The binder covers a broad surface of adenosylcobinamide kinase from Eubacteriales, an enzyme of cobalamin biosynthesis. This surface takes in a glycine-rich loop, several helices bearing charged and aromatic side chains, and the loops that join them. The binder is a helical miniprotein of 68 residues.

The target sequence is: MLVLVTGGSGSGKSAYAEEKILSFGQGKRIYIATMFPFDKESDARILRHRQMRAGKGFETVERYTDLKGLKLDPDSVVLLECMSNLTANEMFQEEGAHERTVEAVMEGVKHLRDSVQHLVIVTNEIFSETAQYLGETALYQSYLGEINRQIAGEADEVTEVVYGIPVYLKGGCVPDEKTVE

The starting design is: MIEIIKEVFKLIKEGKSMSEIFKAMQKAIQKEAKDSDDDDDIDEDLEDFFADALLAMLQIIDLVRESQ

Predicted starting complex, target first:
């Protein structure tokens, strides 16, 4: 199953995505961390959060580019956090795909979707409708927008989290007002 | 944040590559987030702070290049 979770700053999208992974039941849970931790010695917050996720059964895998090259247990359920970071890494890191960013990211997403049980992807809302940006800003907005659009088209579920409330844009569980028992 | 902006300006003037500038930005952003964060969901806070700061830094890079 492919699930895309989006939302603005402080929306609760990460908590929703973790709960979605837990909802698939028992199994191997993998958290793909896309942000490189530059300061490990004073990074107690990152260590604490990894310990909290390990308490929920998550194994942390660090991957900053080239998702297609990542090999995971086919029985795993995978949380990717986040697409905004991965896109920037692919565009701007020395080993990234640069002009091929959209293609490389989408090849990686398809690879993970086809090779694991479930994939939940967290992404950020962006100002993709704004034409005022120039240069690298416009390119980043364009690439991330296109990636999010392609993932949403292929996903089984697309959920926007607004003030901690899930809004089901595609698939998902819509509250049934006739449910009375 | 002012210190991040100053460092980006310096690296642009030195003719550093985009990936060198990006790496310096990521390091600086994570330092600022670490120094200011305490009790929130750190993964979402870091991702949100990075996303906002990245857009601002890219806009600065574009404006400096346009002005030179």
């Amino acid at each position: 199953m492919l699930v895309l979770v989006t939302g603005g700053s402080g929306s609760g999208k990460s908590a929703y995505a973790e709960e979605k992974i837990l909802s698939f039941g028992q199994g191997k849970r993998i958290y793909i961390a896309t942000m490189f931790p530059f300061d490990k010695e004073s990074d107690a917050r990152i260590l604490r959060h990894r310990q909290m996720r390990a308490g929920k059964g998550f194994e942390t895998v660090e991957r900053y580019t080239d998702l297609k090259g990542l090999k995971l247990d086919p029985d795993s359920v995978v949380l990717l956090e986040c697409m905004s970071n991965l896109t920037a890494n692919e565009m701007f890191q020395e080993e990234g795909a640069h002009e091929r960013t959209v293609e490389a990211v989408m090849e990686g997403v398809k690879h993970l979707r086809d090779s694991v049980q479930h994939l939940v992807i967290v992404t950020n809302e962006i100002f993709s409708e704004t034409a005022q940006y120039l240069g690298e800003t416009a390119l980043y907005q364009s690439y991330l927008g296109e990636i999010n659009r392609q993932i949403a088209g292929e996903a089984d579920e697309v959920t926007e989290v607004v003030y901690g409330i899930p809004v089901y844009l595609k698939g998902g569980c819509v509250p049934d007002e006739k449910t009375v028992e | 944040m002012i210190e991040i902006i100053k460092e980006v300006f310096k690296l642009i003037k030195e003719g550093k590559s985009m990936s060198e500038i990006f790496k310096a930005m990521q390091k600086a952003i994570q330092k600022e987030a670490k120094d200011s964060d305490d009790d929130d969901d750190i993964d979402e806070d870091l991702e949100d702070f990075f996303a906002d700061a990245l857009l601002a830094m890219l806009q600065i890079i574009d404006l400096v290049r346009e002005s030179q």

All structures described here are computed, and each outcome reflects a prediction about the interface, with no affinity having been measured.

In the starting model, the binder's second helix lays Phe22 against the target's Ala88, Asn89, Phe92 and Gln93, and Gln30 against the target's Phe38 loop. Its third helix runs from Asp48, beside the target's Gly10 and Lys13, through Phe50, Leu54 and Leu58 to Asp62, beside the target's Glu136 and Thr137. Mutations always refer to the binder, and each variant is made from the best design so far.

The first variant combines F22Q, L54Y and Q59Y, and the predicted change in binding is a decrease. Gln22 forms hydrogen bonds with the target's Asn89 and Gln93 but gives up the ring's packing on Phe92. Tyr54 adds a hydrogen bond to the target's Asn85, while Tyr59 loses packing on Tyr133 and Thr137. The new polar contacts may not repay the lost nonpolar burial, although the three effects cannot be separated.

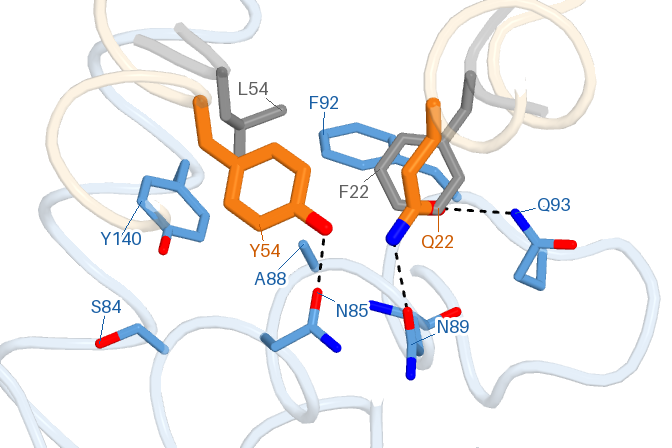
F22Q and L54Y near the target's Asn85, Ala88, Phe92 and Tyr140, with old side chains in gray, new ones in orange and target residues in blue. Only one of the repeated predictions is pictured each time, with dashes for its possible hydrogen bonds; the text follows the consensus of the predictions, so the two can differ.

Together, D37L, E47R and D48Y seem to diminish the modelled affinity. Leu37 gains a backbone hydrogen bond to the target's Arg45. Arg47 forms a salt bridge with the target's Glu81, but also approaches the like-charged Arg53. Tyr48 packs on the target's Ser9, Lys13 and Asn124, losing the aspartate's salt bridge to Lys13 and hydrogen bond to the Gly10 backbone. Such glycine-rich loops typically hold phosphate, so removing an anion here is a plausible cost.

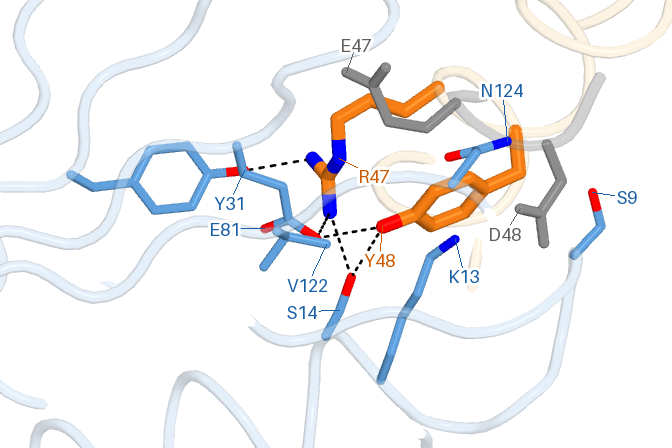
E47R and D48Y beside the target's Ser9, Lys13, Tyr31 and Glu81.

The variant with S19W and D41N is predicted to bind less tightly than the starting design. Trp19 lies against the target's Gln93 and Glu94, just as the serine does, and position 41 makes no lasting contact in either form. The contacts do not explain the decline.

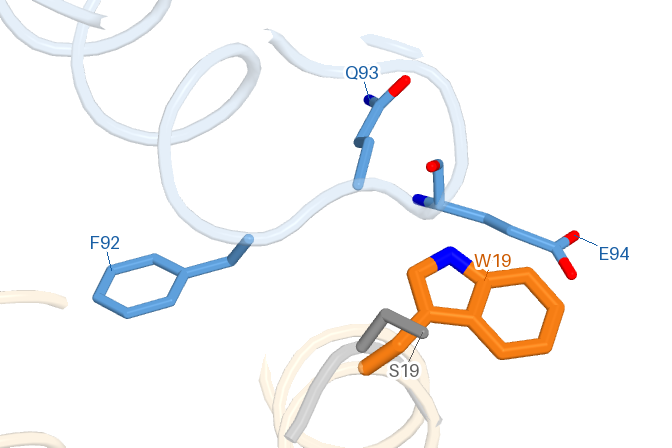
S19W with the target's Phe92, Gln93 and Glu94.

With F22A, F50H and L55Y, the computed affinity is far lower. The complex cannot be modelled with confidence, so only the former contacts are known: Phe22 on the target's Phe92 helix, Phe50 on its Met35 and Leu55 on its Gln141. Truncating one ring and making another polar may remove too much hydrophobic surface, but Tyr55 could also contribute.

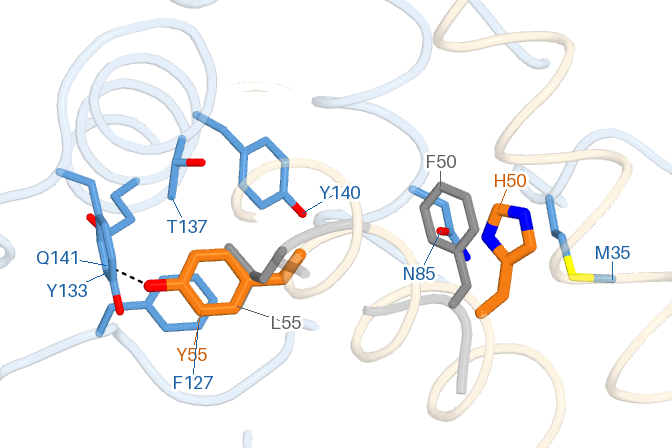
F50H and L55Y among the target's Met35, Asn85, Phe127, Tyr140 and Gln141.

With F22Y and K23N, the modelled complex seems more tightly bound. Tyr22 retains all of the phenylalanine's packing and adds hydrogen bonds to the target's Asn89, including its backbone. Asn23 exchanges the lysine's contact with the target's Phe38 for a hydrogen bond to Gln93. Unlike glutamine, tyrosine offers a polar group without sacrificing the ring, which may suit this partly polar patch, though either mutation could account for the gain. Both are carried forward.

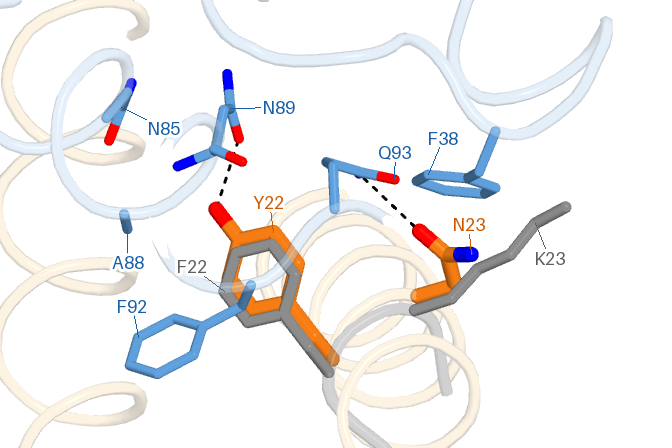
F22Y and K23N facing the target's Phe38, Asn89, Phe92 and Gln93.

K34Q alone produces essentially no change in predicted binding. The binder's loop loses a salt bridge to the target's Asp39, and the glutamine instead packs against and hydrogen-bonds to the target's Asp43. One polar contact apparently substitutes for another, and the mutation is not retained.

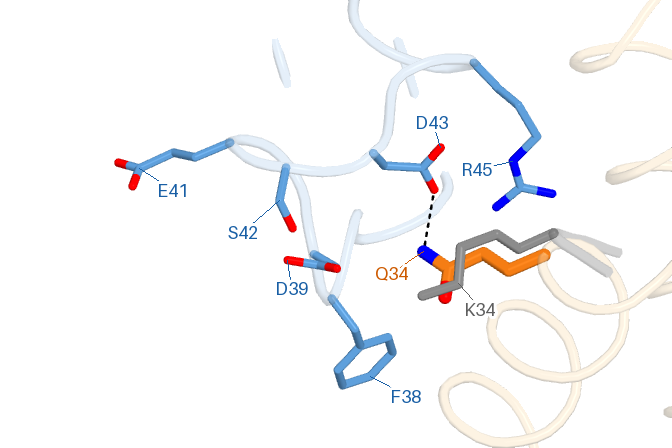
K34Q near the target's Asp39, Ser42, Asp43 and Arg45.

Q26E and L54Q together appear to reduce the computed affinity sharply, and no reliable bound structure emerges. In the best design so far, Gln26 hydrogen-bonds to the target's Gln93 and Leu54 rests on its Tyr140. Introducing a charge at the first site and an amide at the second could carry a heavy cost in displaced water, though the share of each is unknown.

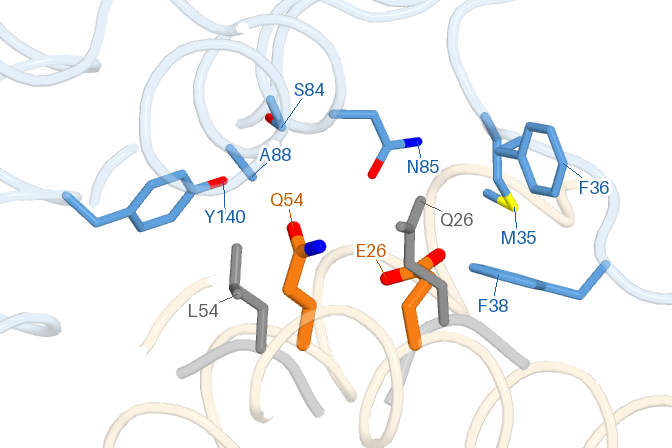
Q26E and L54Q with the target's Met35, Phe38, Ala88 and Tyr140.

The F50L variant is expected to bind less tightly than the best design so far. Phe50 spans the target's Met35, Asn85 and Ala88, whereas leucine reaches only Met35. Nearby contacts also shift, and the binder's Glu44 loses its hold on the target's Gly10 and Ser11. Because this mutation stands alone, it suggests that the site needs the size or shape of the ring as well as hydrophobicity.

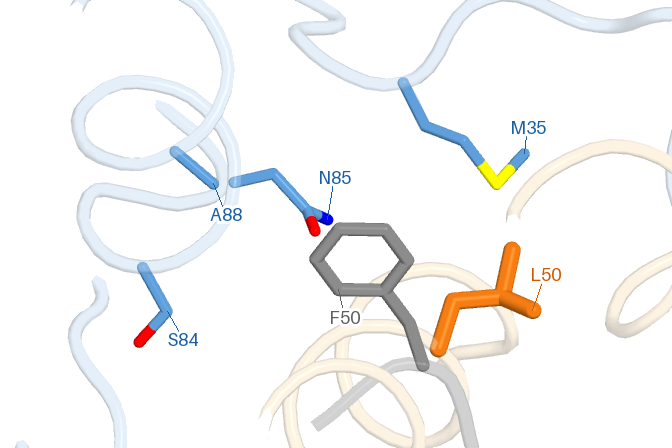
F50L beside the target's Met35, Ser84, Asn85 and Ala88.

For the combination K34R, E47N and L54T, the predicted affinity is about the same. Arg34 preserves the salt bridge to the target's Asp39, and Thr54 still touches its Tyr140. Asn47 removes a negative charge from beside the target's Glu81, stays on Cys82 and hydrogen-bonds to Asn85. The mutations may be individually neutral or may offset one another, and the variant is set aside.

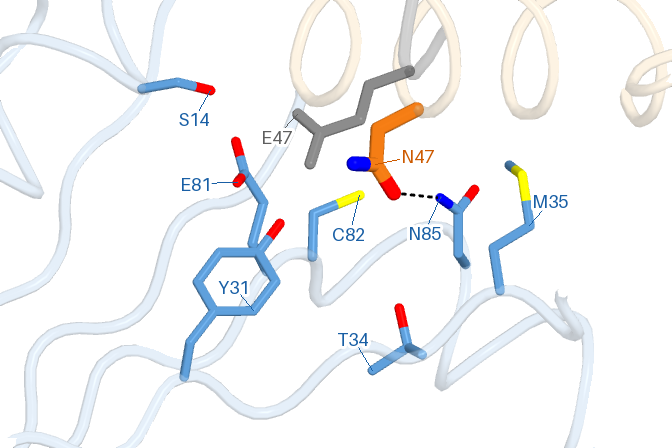
E47N near the target's Glu81, Cys82 and Asn85.

With A33V, K34T and D43I, the modelled complex seems just as tightly bound. Val33 and Thr34 only graze the target, losing a backbone hydrogen bond to its Arg45 and the salt bridge to its Asp39. Ile43 packs on the target's His49 and Glu81, giving up both an attraction to Arg53 and a repulsion from Glu18. These loop contacts may matter little, or the changes may balance. None is kept.

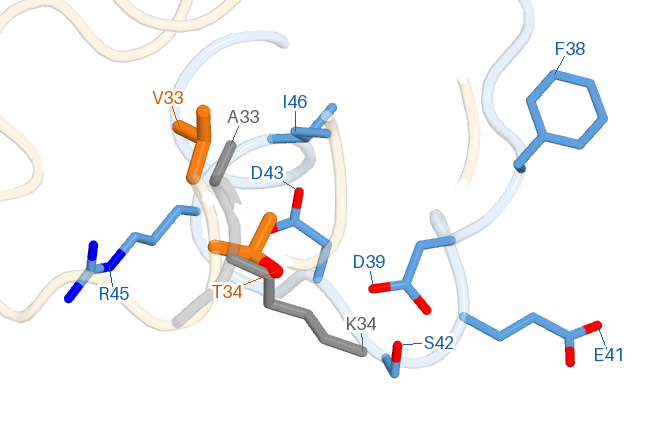
A33V and K34T beside the target's Phe38, Asp39 and Arg45.

E47N on its own gives a predicted increase in binding. The glutamate sits against the target's Glu81, whereas the neutral asparagine keeps only the contact with Cys82. Relief of charge repulsion is the likely reason, and the gain comes even though the binder's Lys34 loses its salt bridge. This implies that K34R, L54T or both mask the benefit in the earlier combination. Asn47 joins Tyr22 and Asn23 in the best design so far.

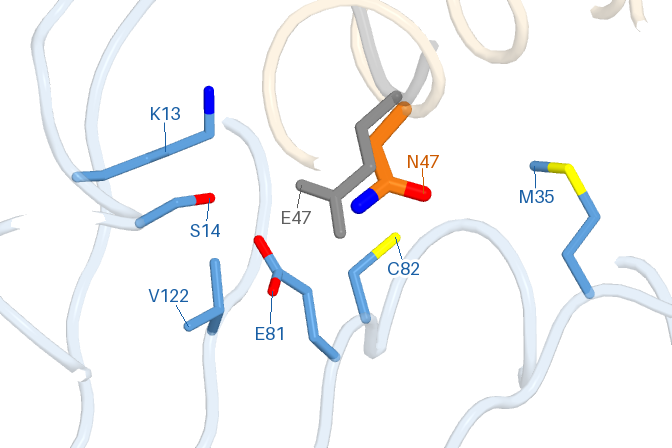
E47N with the target's Lys13, Met35, Glu81 and Cys82.

F50L, L54A and D62I together seem to diminish the modelled affinity greatly. Leu50 no longer reaches the target's Ala88, and Ala54 keeps Tyr140 but loses Ala88 and Phe92. Ile62 still lies against the target's Glu136 and Thr137, but cannot reproduce the aspartate's hydrogen bonds to their backbone and to the threonine side chain. F50L is already unfavorable alone, and the larger loss here suggests a further cost from thinner packing, missing hydrogen bonds or both.

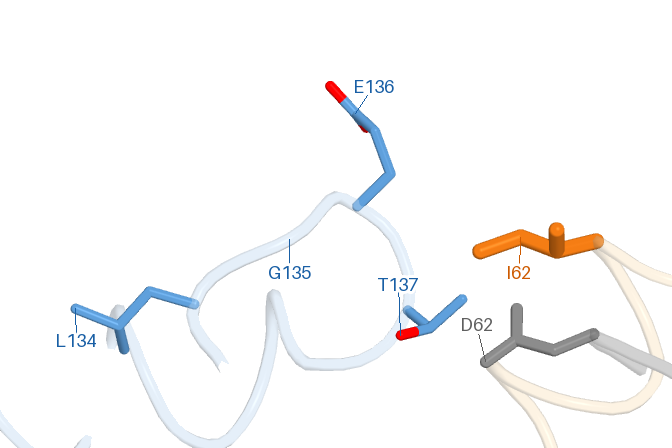
D62I against the target's Leu134, Gly135, Glu136 and Thr137.

The variant carrying I29V, I42Y and L55V is predicted to bind more tightly than the best design so far. Val29 withdraws from the target's Met35, Tyr42 packs on His49 as the isoleucine does, and Val55 contacts Phe127 in place of Tyr140. Elsewhere, the binder's Asp35 and Asp40 gain salt bridges to the target's Arg48 and Lys56. A small adjustment in how the binder sits may be responsible, but no single mutation can be credited. All three are carried forward.

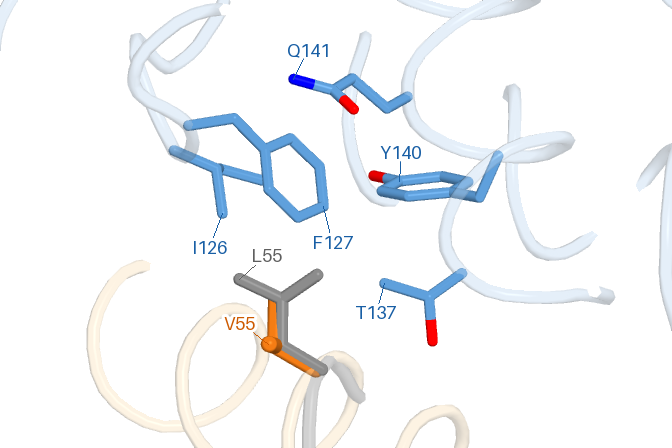
L55V among the target's Ile126, Phe127, Tyr140 and Gln141.

With D48V and E66D, the computed affinity is lower. Val48 still touches the target's Ser9 but loses the Gly10 hydrogen bond and the Lys13 salt bridge, and the binder's Glu44 also loses its bridge to Lys13. Position 66 goes from a marginal contact with the target's Leu134 to no persistent contact. As with D48Y, the loss of the carboxylate is the likelier cause, although neither substitution is tested alone.

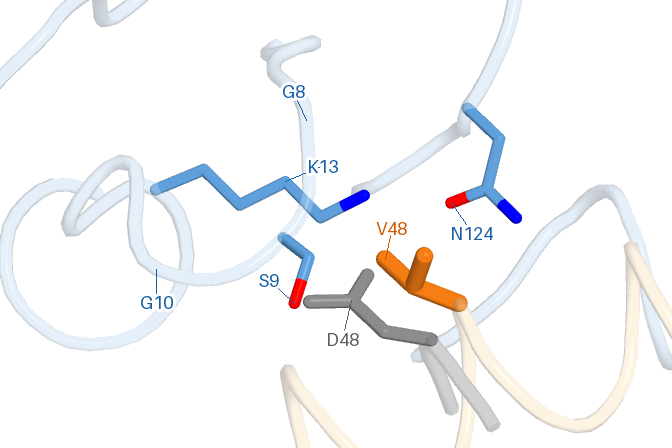
D48V at the target's Gly8, Ser9, Gly10 and Lys13.

With D39F, D43R and V55R, the modelled complex seems about as tightly bound as before. Phe39 packs on the target's His49, Met52 and Arg53, a region the aspartate scarcely reaches. Arg43 forms salt bridges with the target's Glu18 and Glu81 in place of the one with Arg53, and Arg55 trades packing on Phe127 for a bridge to Glu125. The added contacts bring no net gain, perhaps because charged groups pay to leave water, and the variant is not adopted.

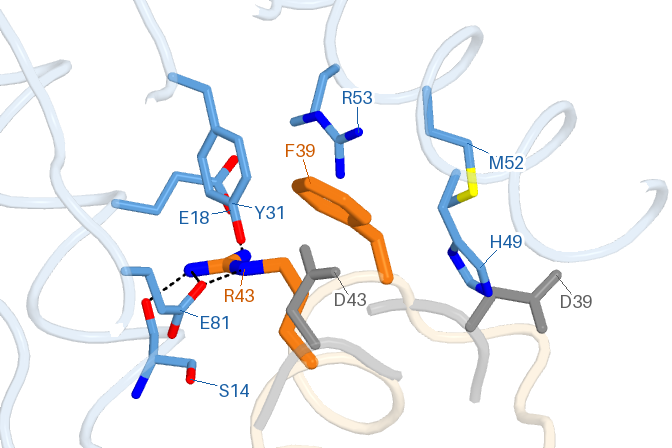
D39F and D43R near the target's Glu18, His49, Met52, Arg53 and Glu81.

D43E leaves predicted binding essentially unchanged. The glutamate keeps the salt bridge to the target's Arg53, while both the hydrogen bond to Tyr31 and the close approach to Glu18 and Glu81 disappear. The loss and the relief may cancel, and the binder's Asp43 stays.

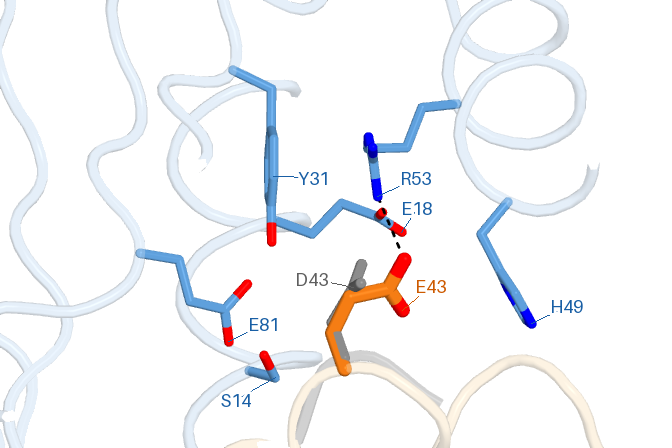
D43E with the target's Glu18, Tyr31, Arg53 and Glu81.

The best design overall carries F22Y, K23N, I29V, I42Y, E47N and L55V. It is predicted to bind far better than the starting design, and its interface is modelled with confidence.

Its sequence is: MIEIIKEVFKLIKEGKSMSEIYNAMQKAVQKEAKDSDDDDDYDEDLNDFFADALVAMLQIIDLVRESQ

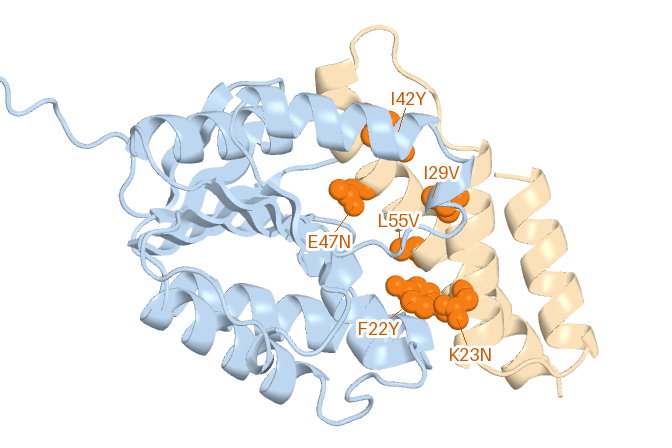
The whole final complex, with the target in pale blue, the binder in pale orange and side chains that differ from the start as orange spheres.

The predictions favor a binder with a well-filled hydrophobic center and specific polar anchors around it. Position 22 suits an aromatic ring, with tyrosine able to reach both the target's Phe92 and Asn89. Position 50 prefers phenylalanine to leucine over the target's Met35 and Asn85, and leucines at 54 and 58 cover its Phe92 and Tyr140. Aspartate appears to suit position 48, at the target's Gly10 and Lys13, and position 62, at its Glu136 and Thr137, though this evidence comes from combined mutations. Position 47 favors neutral asparagine over glutamate beside the target's Glu81, while positions 34 and 43 tolerate varied side chains. The models argue against shrinking the central hydrophobic residues or replacing them with amides, removing the anchoring carboxylates, and assuming that extra salt bridges will strengthen binding.